Single Substitutions in a Designed Minibinder for the Ribonuclease VapC

The target was the ribonuclease VapC from Candidatus Gottesmanbacteria, and the binder was a designed protein of 68 residues.

Target sequence: MIVLLDTNILIDFFHDNPRAVALMKSLEGKQLRVSALTIMEIIHGAHKTKTPERYISEFKNFLADFSVDVWPIDEVVATRCGELLAVMEGHGIRLGVVDALLAATALYHKCSIVSGDRAFRKVPGLDVYPSA

Starting binder sequence: MSEKFRQLLARVESARRREAAARRRGMTEREAFLYRALRGHLLREGENYLAAGQMSRAEFEVIRRLLQ

Co-folded model of the target and the binder:
């Protein structure tokens, strides 16, 4: 089973948040993916720490160690994101652009998103891990 | 030496070195989980390469021993 990780789960995991650690343990054996947006967010956040190079190295080791593919934000994902935003706005639901791009990525690749953000549960057809 | 073995061996050696360093510092719960999960992941990759004929049994035994 393939799952797309929300950036916040990884950030909390690398900060030893017990809930994020437990969630990542429950994903053992699944095929993990991240978005290129996660790369941007991790690099940006790392430069707010005292040791940016160490933080980035730990993240890159994780990706390499577990063969975590990075999915691009390309024309296909951008198109799906625009369509998703239009549908959700038609139902009176607002989703931030970053969350919408992540949701569109997961929908395009037909996989679950791993997130604690309840906003994703409002996205039509999106499987959210853990299940409710 | 097969290409899959060379690549996997490099990853196993890196993982072992990093785990040893973490043990010297005292591992967190996150680190203990990560290194255990990584050993399992690398072993499964070796098993898959062996089954696909991309790694010899002798080469796989080296990987298995290093992950014990």
């Amino acid at each position: 089973m393939i799952v797309l990780l929300d950036t916040n789960i990884l950030i909390d995991f690398f900060h030893d948040n017990p809930r994020a650690v437990a969630l990542m343990k429950s994903l053992e054996g699944k095929q993990l993916r991240v978005s290129a947006l996660t790369i941007m967010e991790i690099i940006h956040g790392a430069h707010k720490t005292k040791t940016p190079e160490r933080y980035i190295s730990e993240f890159k080791n994780f990706l390499a160690d577990f063969s975590v593919d990075v999915w691009p934000i390309d024309e296909v994902v951008a198109t799906r994101c625009g369509e998703l935003l239009a549908v959700m706005e038609g139902h009176g639901i607002r989703l931030g652009v970053v969350d919408a791009l992540l949701a569109a990525t997961a929908l395009y690749h037909k996989c679950s998103i791993v997130s604690g953000d309840r906003a994703f549960r409002k996205v039509p057809g999106l499987d959210v891990y853990p299940s409710a | 030496m097969s290409e899959k073995f060379r690549q996997l061996l490099a990853r196993v050696e890196s993982a072992r070195r990093r785990e040893a360093a973490a043990r010297r510092r005292g591992m967190t719960e996150r680190e203990a989980f990560l290194y255990r999960a990584l050993r399992g992941h690398l072993l499964r990759e070796g098993e898959n390469y062996l089954a696909a004929g991309q790694m010899s049994r002798a080469e796989f035994e080296v990987i298995r021993r290093l992950l014990q």

Every structure described here, and every judgment of better or worse binding, was computed rather than measured in an experiment.

The first mutant carried E13N, a substitution in the binder's first helix. Glu13 had no lasting contact with the target in the parent sequence, which at this point was the starting design. The change removed a negative charge and left a shorter, neutral, polar side chain. The mutant was predicted to bind about as well as its parent, so the parent sequence was kept. Asn13 did not reach the target either, which probably explains why the exchange mattered so little.

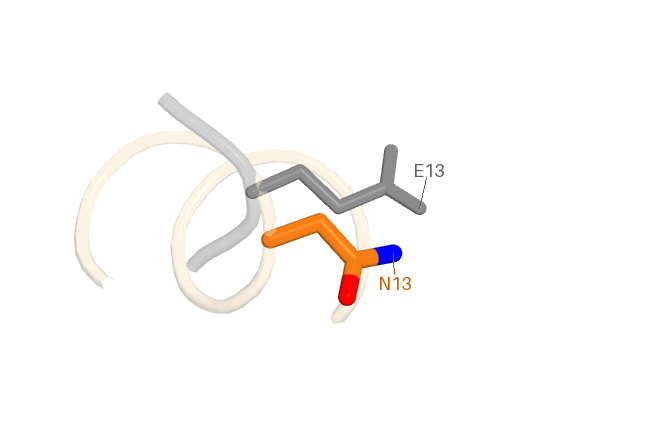
Close-up of E13N, with the old side chain in gray and the new one in orange; no target residue, which would be blue, is close enough to be drawn. Here and below, any dashes link polar atoms that lie close in one sampled model; the text goes by what most predictions agree on, which may be fewer bonds.

The next substitution was H41F, in the binder's second helix. His41 lay against the target's Phe66, a residue near the end of a target helix. Replacing it exchanged a polar ring for a purely hydrophobic one. The modelled interface improved, and H41F was carried forward into the parent sequence. Phe41 kept the contact with Phe66 and also touched the target's Ser67, in the loop that follows. A likely reason is that a larger, greasier aromatic ring suits a phenylalanine neighbor better than histidine does.

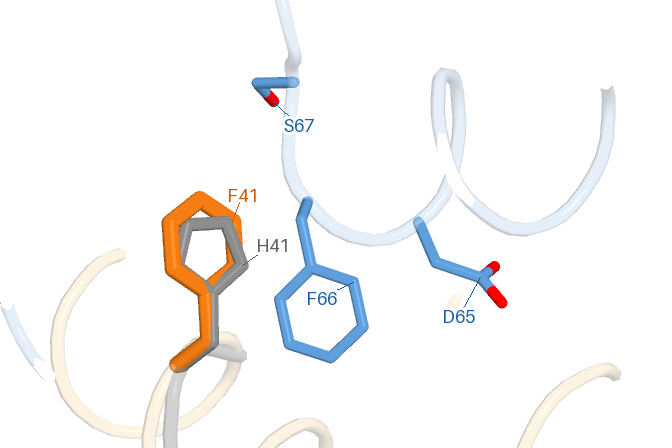
Close-up of H41F beside the target's Asp65, Phe66 and Ser67.

E3L came next, near the start of the binder's first helix. Glu3 made no steady contact with the target. Leucine replaced its charge with a hydrophobic side chain of moderate size. Predicted binding was essentially unchanged, and the parent sequence stayed as it was. Leu3 found no partner on the target. Hydrophobic character can help only where there is a surface to cover, and here there seems to have been none within reach.

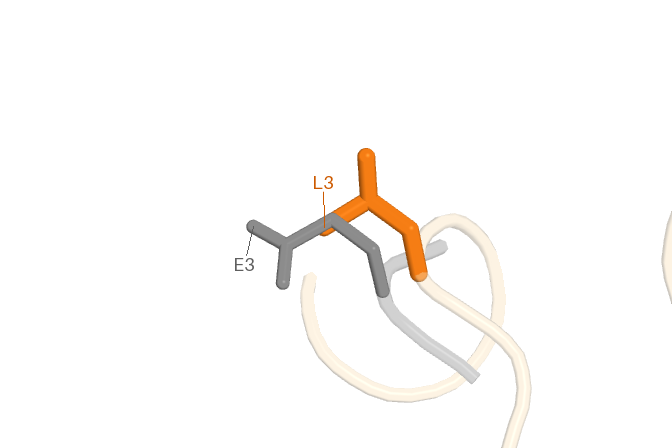
Close-up of E3L, where no target residue is close enough to be drawn.

In the following mutant, S56T altered a binder loop. Ser56 had no settled contact with the target, and threonine kept its hydroxyl group while adding one methyl group. The mutant ranked level with the parent sequence, which was retained. Thr56 likewise stayed clear of the target, so a small change in a side chain facing elsewhere would be expected to have little effect.

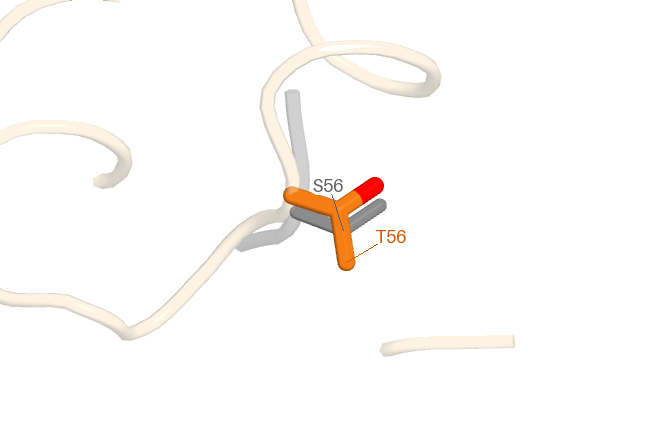
Close-up of S56T, where no target residue is close enough to be drawn.

A37M returned to the second helix. Ala37 sat at the heart of the contact area, touching the target's Glu28, in a loop, and Phe66. Methionine is also nonpolar but much longer. The substitution was predicted to weaken binding by a large margin, and it was not carried forward. Met37 still touched Glu28 and Phe66, so the loss does not show at the position itself. Elsewhere, the binder's Phe41 lost its contact with Ser67, and the binder's Arg25 came near the target's Arg54, which has the same charge. One plausible reading is that the space beside Ala37 was too tight for a bulkier side chain, although the contacts do not prove it.

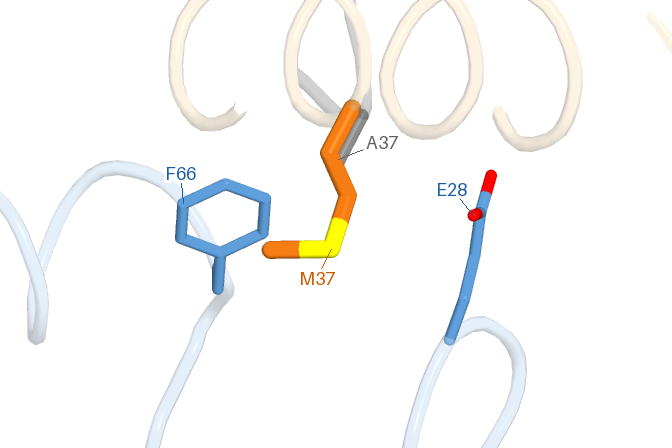
Close-up of A37M beside the target's Glu28 and Phe66.

R57E reversed a charge in the binder's third helix. Arg57 had no steady contact with the target, and glutamate put a negative group where a positive one had been. The computed ranking barely moved, and the parent sequence was kept. Glu57 made no contact with the target. Even a full reversal of charge appears to count for little at this distance from the interface.

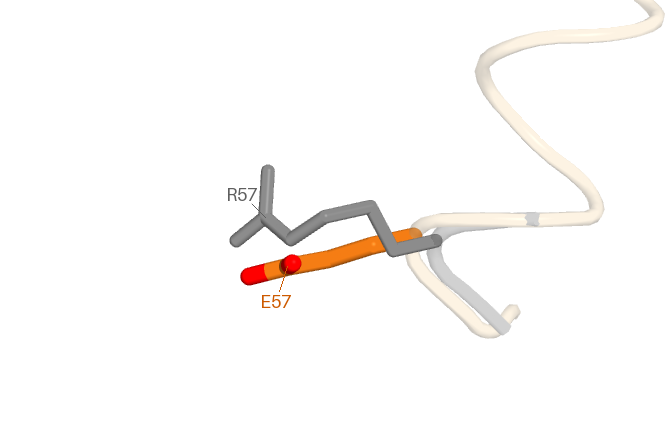
Close-up of R57E, where no target residue is close enough to be drawn.

L34Y brought the work back to the middle of the second helix. Leu34 packed against three phenylalanines of the target, Phe13, Phe62 and Phe66. Tyrosine offered an aromatic ring in place of a branched aliphatic chain, along with a hydroxyl group. The mutant was predicted to strengthen binding, and L34Y joined H41F in the parent sequence. Tyr34 stayed against Phe13 and Phe66, gave up Phe62, and both touched and hydrogen-bonded to the target's Asp65. The binder's Arg11 also gained a hydrogen bond to Ser67. The improvement probably reflects a side chain able to serve greasy and polar neighbors at once, since this patch of the target contains both.

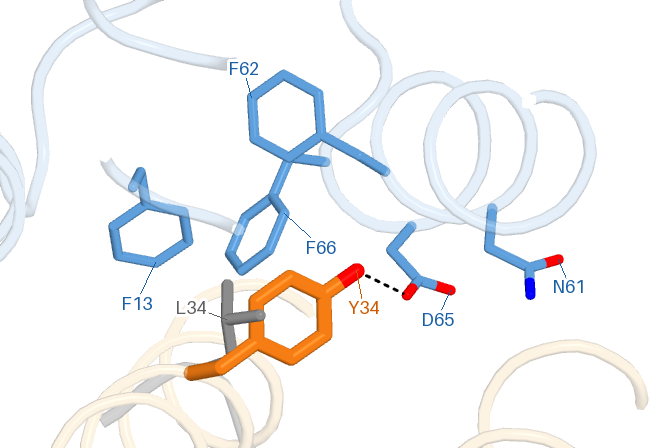
Close-up of L34Y beside the target's Phe13, Asn61, Phe62, Asp65 and Phe66.

T28S tested the loop just before the second helix. Thr28 made only marginal contact with the target's Asp16, a loop residue. Serine kept the hydroxyl group and dropped a methyl group. No real difference in predicted binding followed, and the parent sequence remained in place. Ser28 had the same slight contact with Asp16, which fits a conservative change at the fringe of the interface.

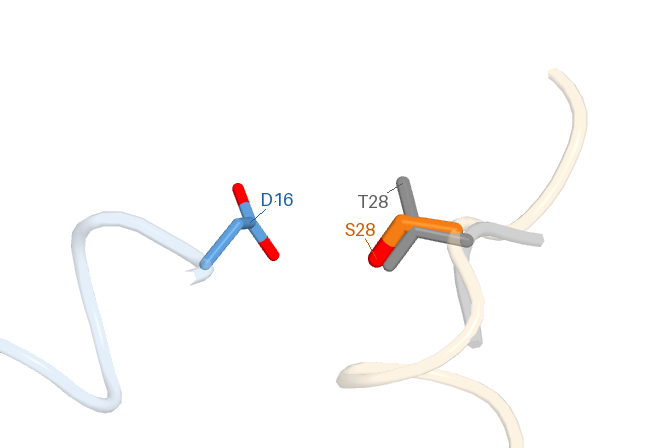
Close-up of T28S beside the target's Asp16.

R30Q was made at one of the most connected residues of the second helix. Arg30 formed a salt bridge with Asp16, hydrogen-bonded to the backbone of Phe13, and lay against Phe13, Phe14, Asp16 and Val21. Glutamine is polar too, but shorter and uncharged. The substitution was computed to be strongly unfavorable, and the parent sequence was kept. Gln30 retained only its packing against Asp16, and the whole binder shifted on the target. In the new position, the binder's Ala37 touched Phe13 and its Phe41 reached Met24 and Leu27, while Arg11 lost its bond to Ser67, Glu29 its salt bridge with Lys25, and Phe33 its contact with Met24. The loss of the positive charge facing Asp16 is the simplest explanation.

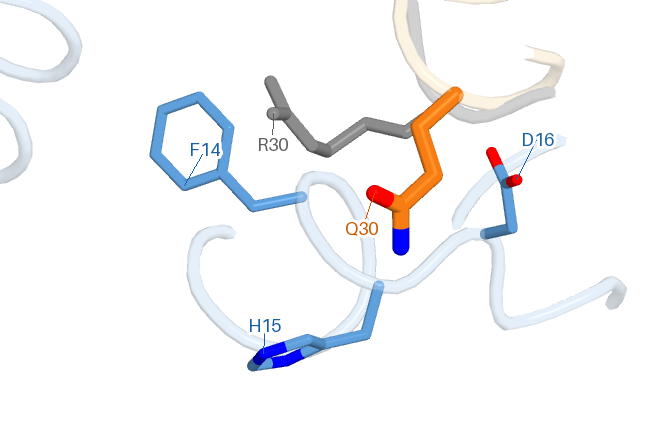
Close-up of R30Q beside the target's Phe14, His15 and Asp16, with the old binder laid onto the new pose.

Y34I revisited the position already changed from leucine. Tyr34 now touched Phe13, Asp65 and Phe66 and held a hydrogen bond to Asp65. Isoleucine is hydrophobic, without a ring or a polar group. The modelled interface deteriorated severely, so tyrosine stayed. Ile34 touched only Phe13. The hydrogen bonds from the binder's Arg11 and Glu45 to Ser67 disappeared as well, although Glu29 gained a contact with Val21. An aliphatic side chain could not replace the hydrogen bond to Asp65, and that probably accounts for part of the loss.

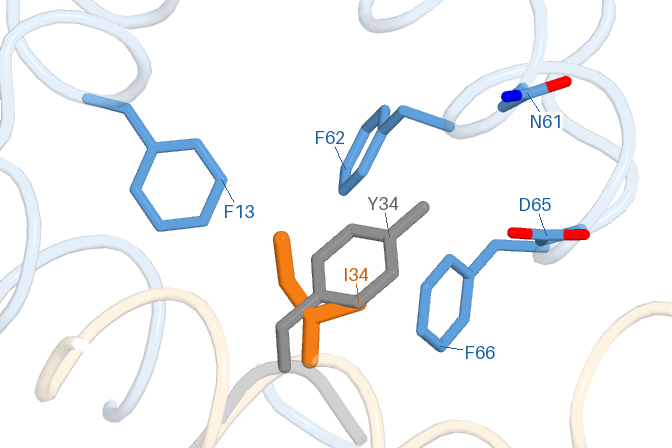
Close-up of Y34I beside the target's Phe13, Asn61, Phe62, Asp65 and Phe66.

R36Q removed another positive charge from the second helix. Arg36 had a single partner on the target, a salt bridge with Glu28. Glutamine kept the polarity but not the charge. The mutant ranked about equal to the parent sequence, which was retained. Gln36 made no steady contact, while the binder's Phe41 added one with Asp65. It seems that this salt bridge contributed little to the predicted binding, in contrast to the one made by Arg30.

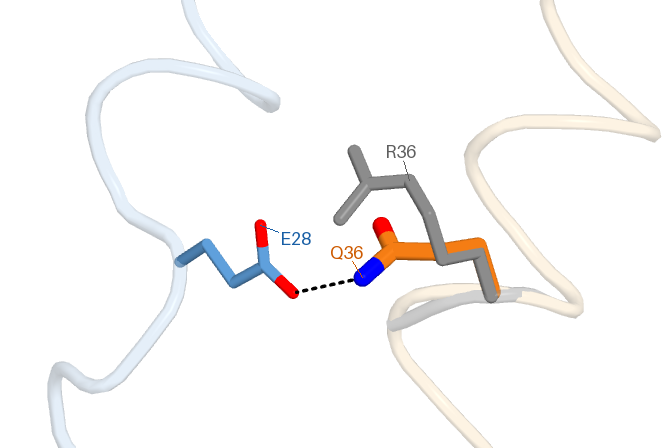
Close-up of R36Q beside the target's Glu28.

L38M exchanged one hydrophobic side chain for another. Leu38, on the second helix, packed against Asp65 and Phe66. Methionine is unbranched and more flexible. The substitution was predicted to destabilize the complex, and leucine was kept. Met38 touched the same two residues, Phe41 gained a contact with Asp65, and Arg11 gained a hydrogen bond to the backbone of Ala64. These contacts do not explain the poorer ranking. The greater flexibility of methionine may have played a part, but that is only a guess.

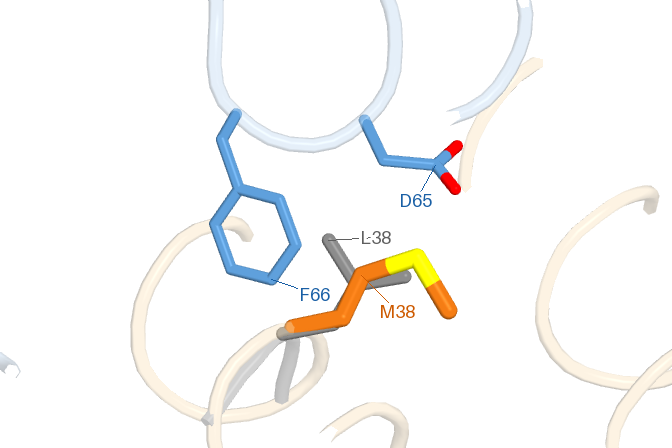
Close-up of L38M beside the target's Asp65 and Phe66.

Y34H tried a third replacement side chain at position 34. Tyr34 had the same contacts as before, with Phe13, Asp65 and Phe66, plus the hydrogen bond to Asp65. Histidine is also aromatic and able to form hydrogen bonds, but it is smaller. This mutant ranked worse than the parent sequence, and tyrosine remained. His34 kept its hydrogen bond to Asp65 and its contact with Phe66, but touched Phe62 rather than Phe13. Arg11 lost its bond to Ser67, and Arg30 exchanged its packing on Asp16 for an added salt bridge with Glu58, while Glu29 touched Val21. The hydrogen bond at position 34 was evidently not sufficient by itself; the larger, less polar ring of tyrosine probably suits the neighboring phenylalanines better.

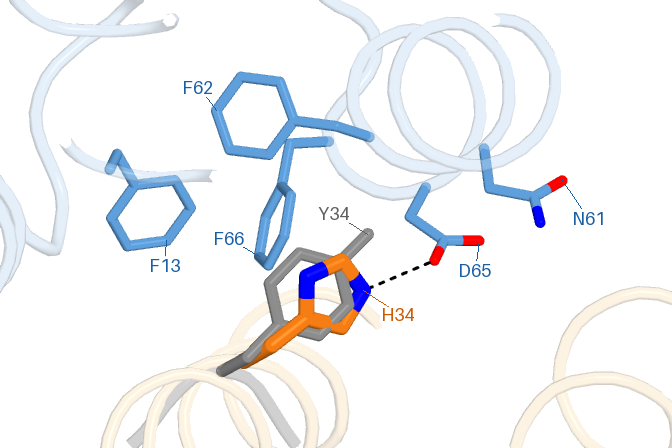
Close-up of Y34H beside the target's Phe13, Asn61, Phe62, Asp65 and Phe66.

E45L altered the far end of the second helix. Glu45 hydrogen-bonded to Ser67. Leucine is of similar size but cannot form such a bond through its side chain. Predicted binding hardly changed, and the parent sequence was kept. Leu45 had no steady contact, while Arg11 gained a hydrogen bond to the backbone of Ala64. The bond from Glu45 therefore appears to have been worth little in the model.

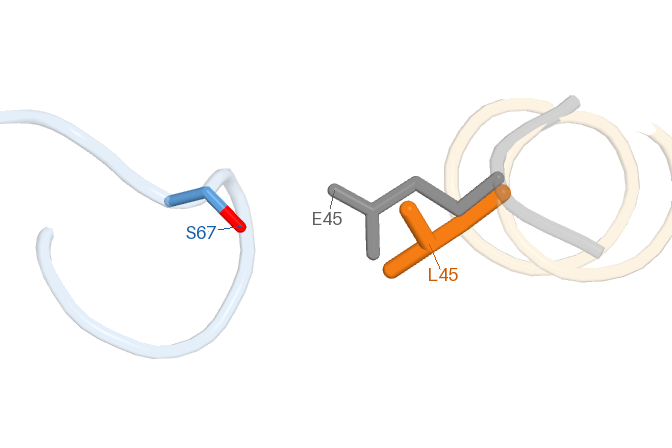
Close-up of E45L beside the target's Ser67.

E45D kept the negative charge at the same position but shortened the side chain. The parent's Glu45 still had its hydrogen bond to Ser67. Again the mutant was computed to be neither clearly favorable nor unfavorable, and glutamate stayed. Asp45 did not hold on to Ser67, perhaps because it is shorter, and Arg11 lost its hydrogen bonds to Ser67 and to the backbone of Asp65. That the ranking held despite these losses suggests that none of these bonds was decisive alone.

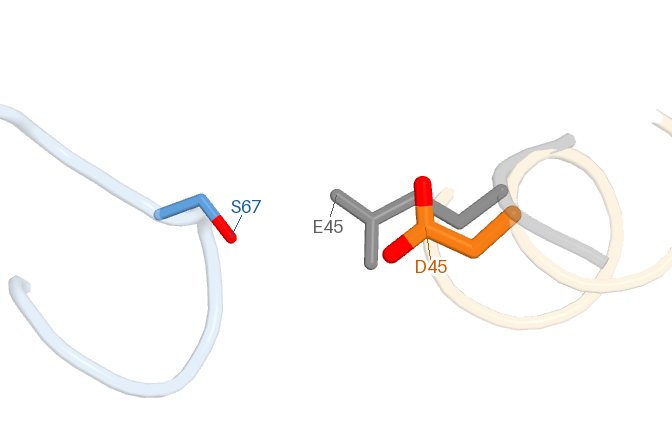
Close-up of E45D beside the target's Ser67.

R30K returned to the arginine that bridged to Asp16, hydrogen-bonded to the backbone of Phe13, and packed on Phe13, Phe14, Asp16 and Val21. Lysine kept the positive charge on a different end group. The mutant was predicted to bind about as well as the parent sequence, which was left unchanged. Lys30 maintained the salt bridge with Asp16, added one with Glu58, touched Phe13, Asp16 and Val21, and hydrogen-bonded to the backbone of Phe14. Together with the result for glutamine, this suggests that a positive charge matters more here than arginine's particular shape.

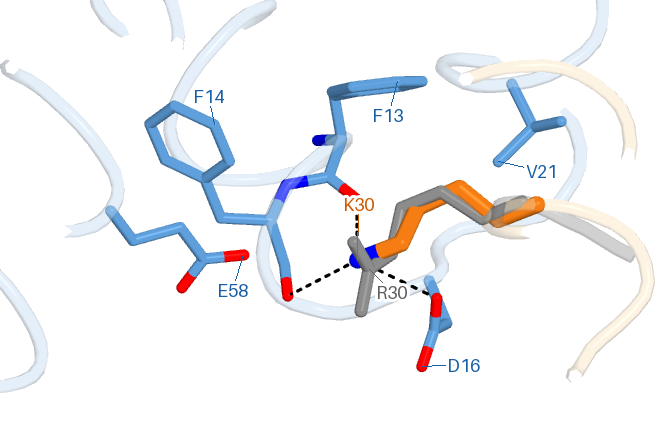
Close-up of R30K beside the target's Phe13, Phe14, Asp16, Val21 and Glu58.

The best design overall was the parent sequence that carried H41F and L34Y, and it ranked far better than the starting design.

Final binder sequence: MSEKFRQLLARVESARRREAAARRRGMTEREAFYYRALRGFLLREGENYLAAGQMSRAEFEVIRRLLQ

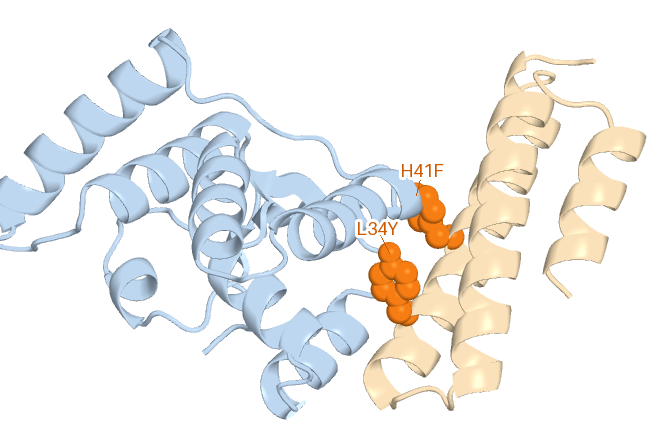
The whole final complex, with the target in pale blue, the binder in pale orange, and the side chains that differ from the start shown as orange spheres.

The predictions favor a binder that lays one helix across the target's phenylalanines while answering the charges around them. Position 34 calls for a side chain that is both aromatic and polar: tyrosine ranked above leucine, isoleucine and histidine, and contact with Phe13 and Phe66 together with a hydrogen bond to Asp65 seems to be what sets it apart. Position 41 favors phenylalanine over histidine against Phe66. Position 30 needs a positive charge near Asp16, which arginine and lysine supplied equally well and glutamine did not.

Position 37 is best kept small, since methionine was strongly disfavored, and position 38 is better left as leucine than changed to methionine, though the contacts account fully for neither result. Positions 36 and 45 tolerated the loss of their polar contacts, so such contacts should not all be assumed to matter equally. Arg11, Arg18, Glu29 and Phe33 also meet the target in the final model, but they were never substituted, and their importance remains open. The changes tried at positions 3, 13, 28, 56 and 57, at or beyond the edge of the interface, made little difference. What to avoid, then, is extra bulk at position 37, a neutral side chain at position 30, and a purely aliphatic one at position 34.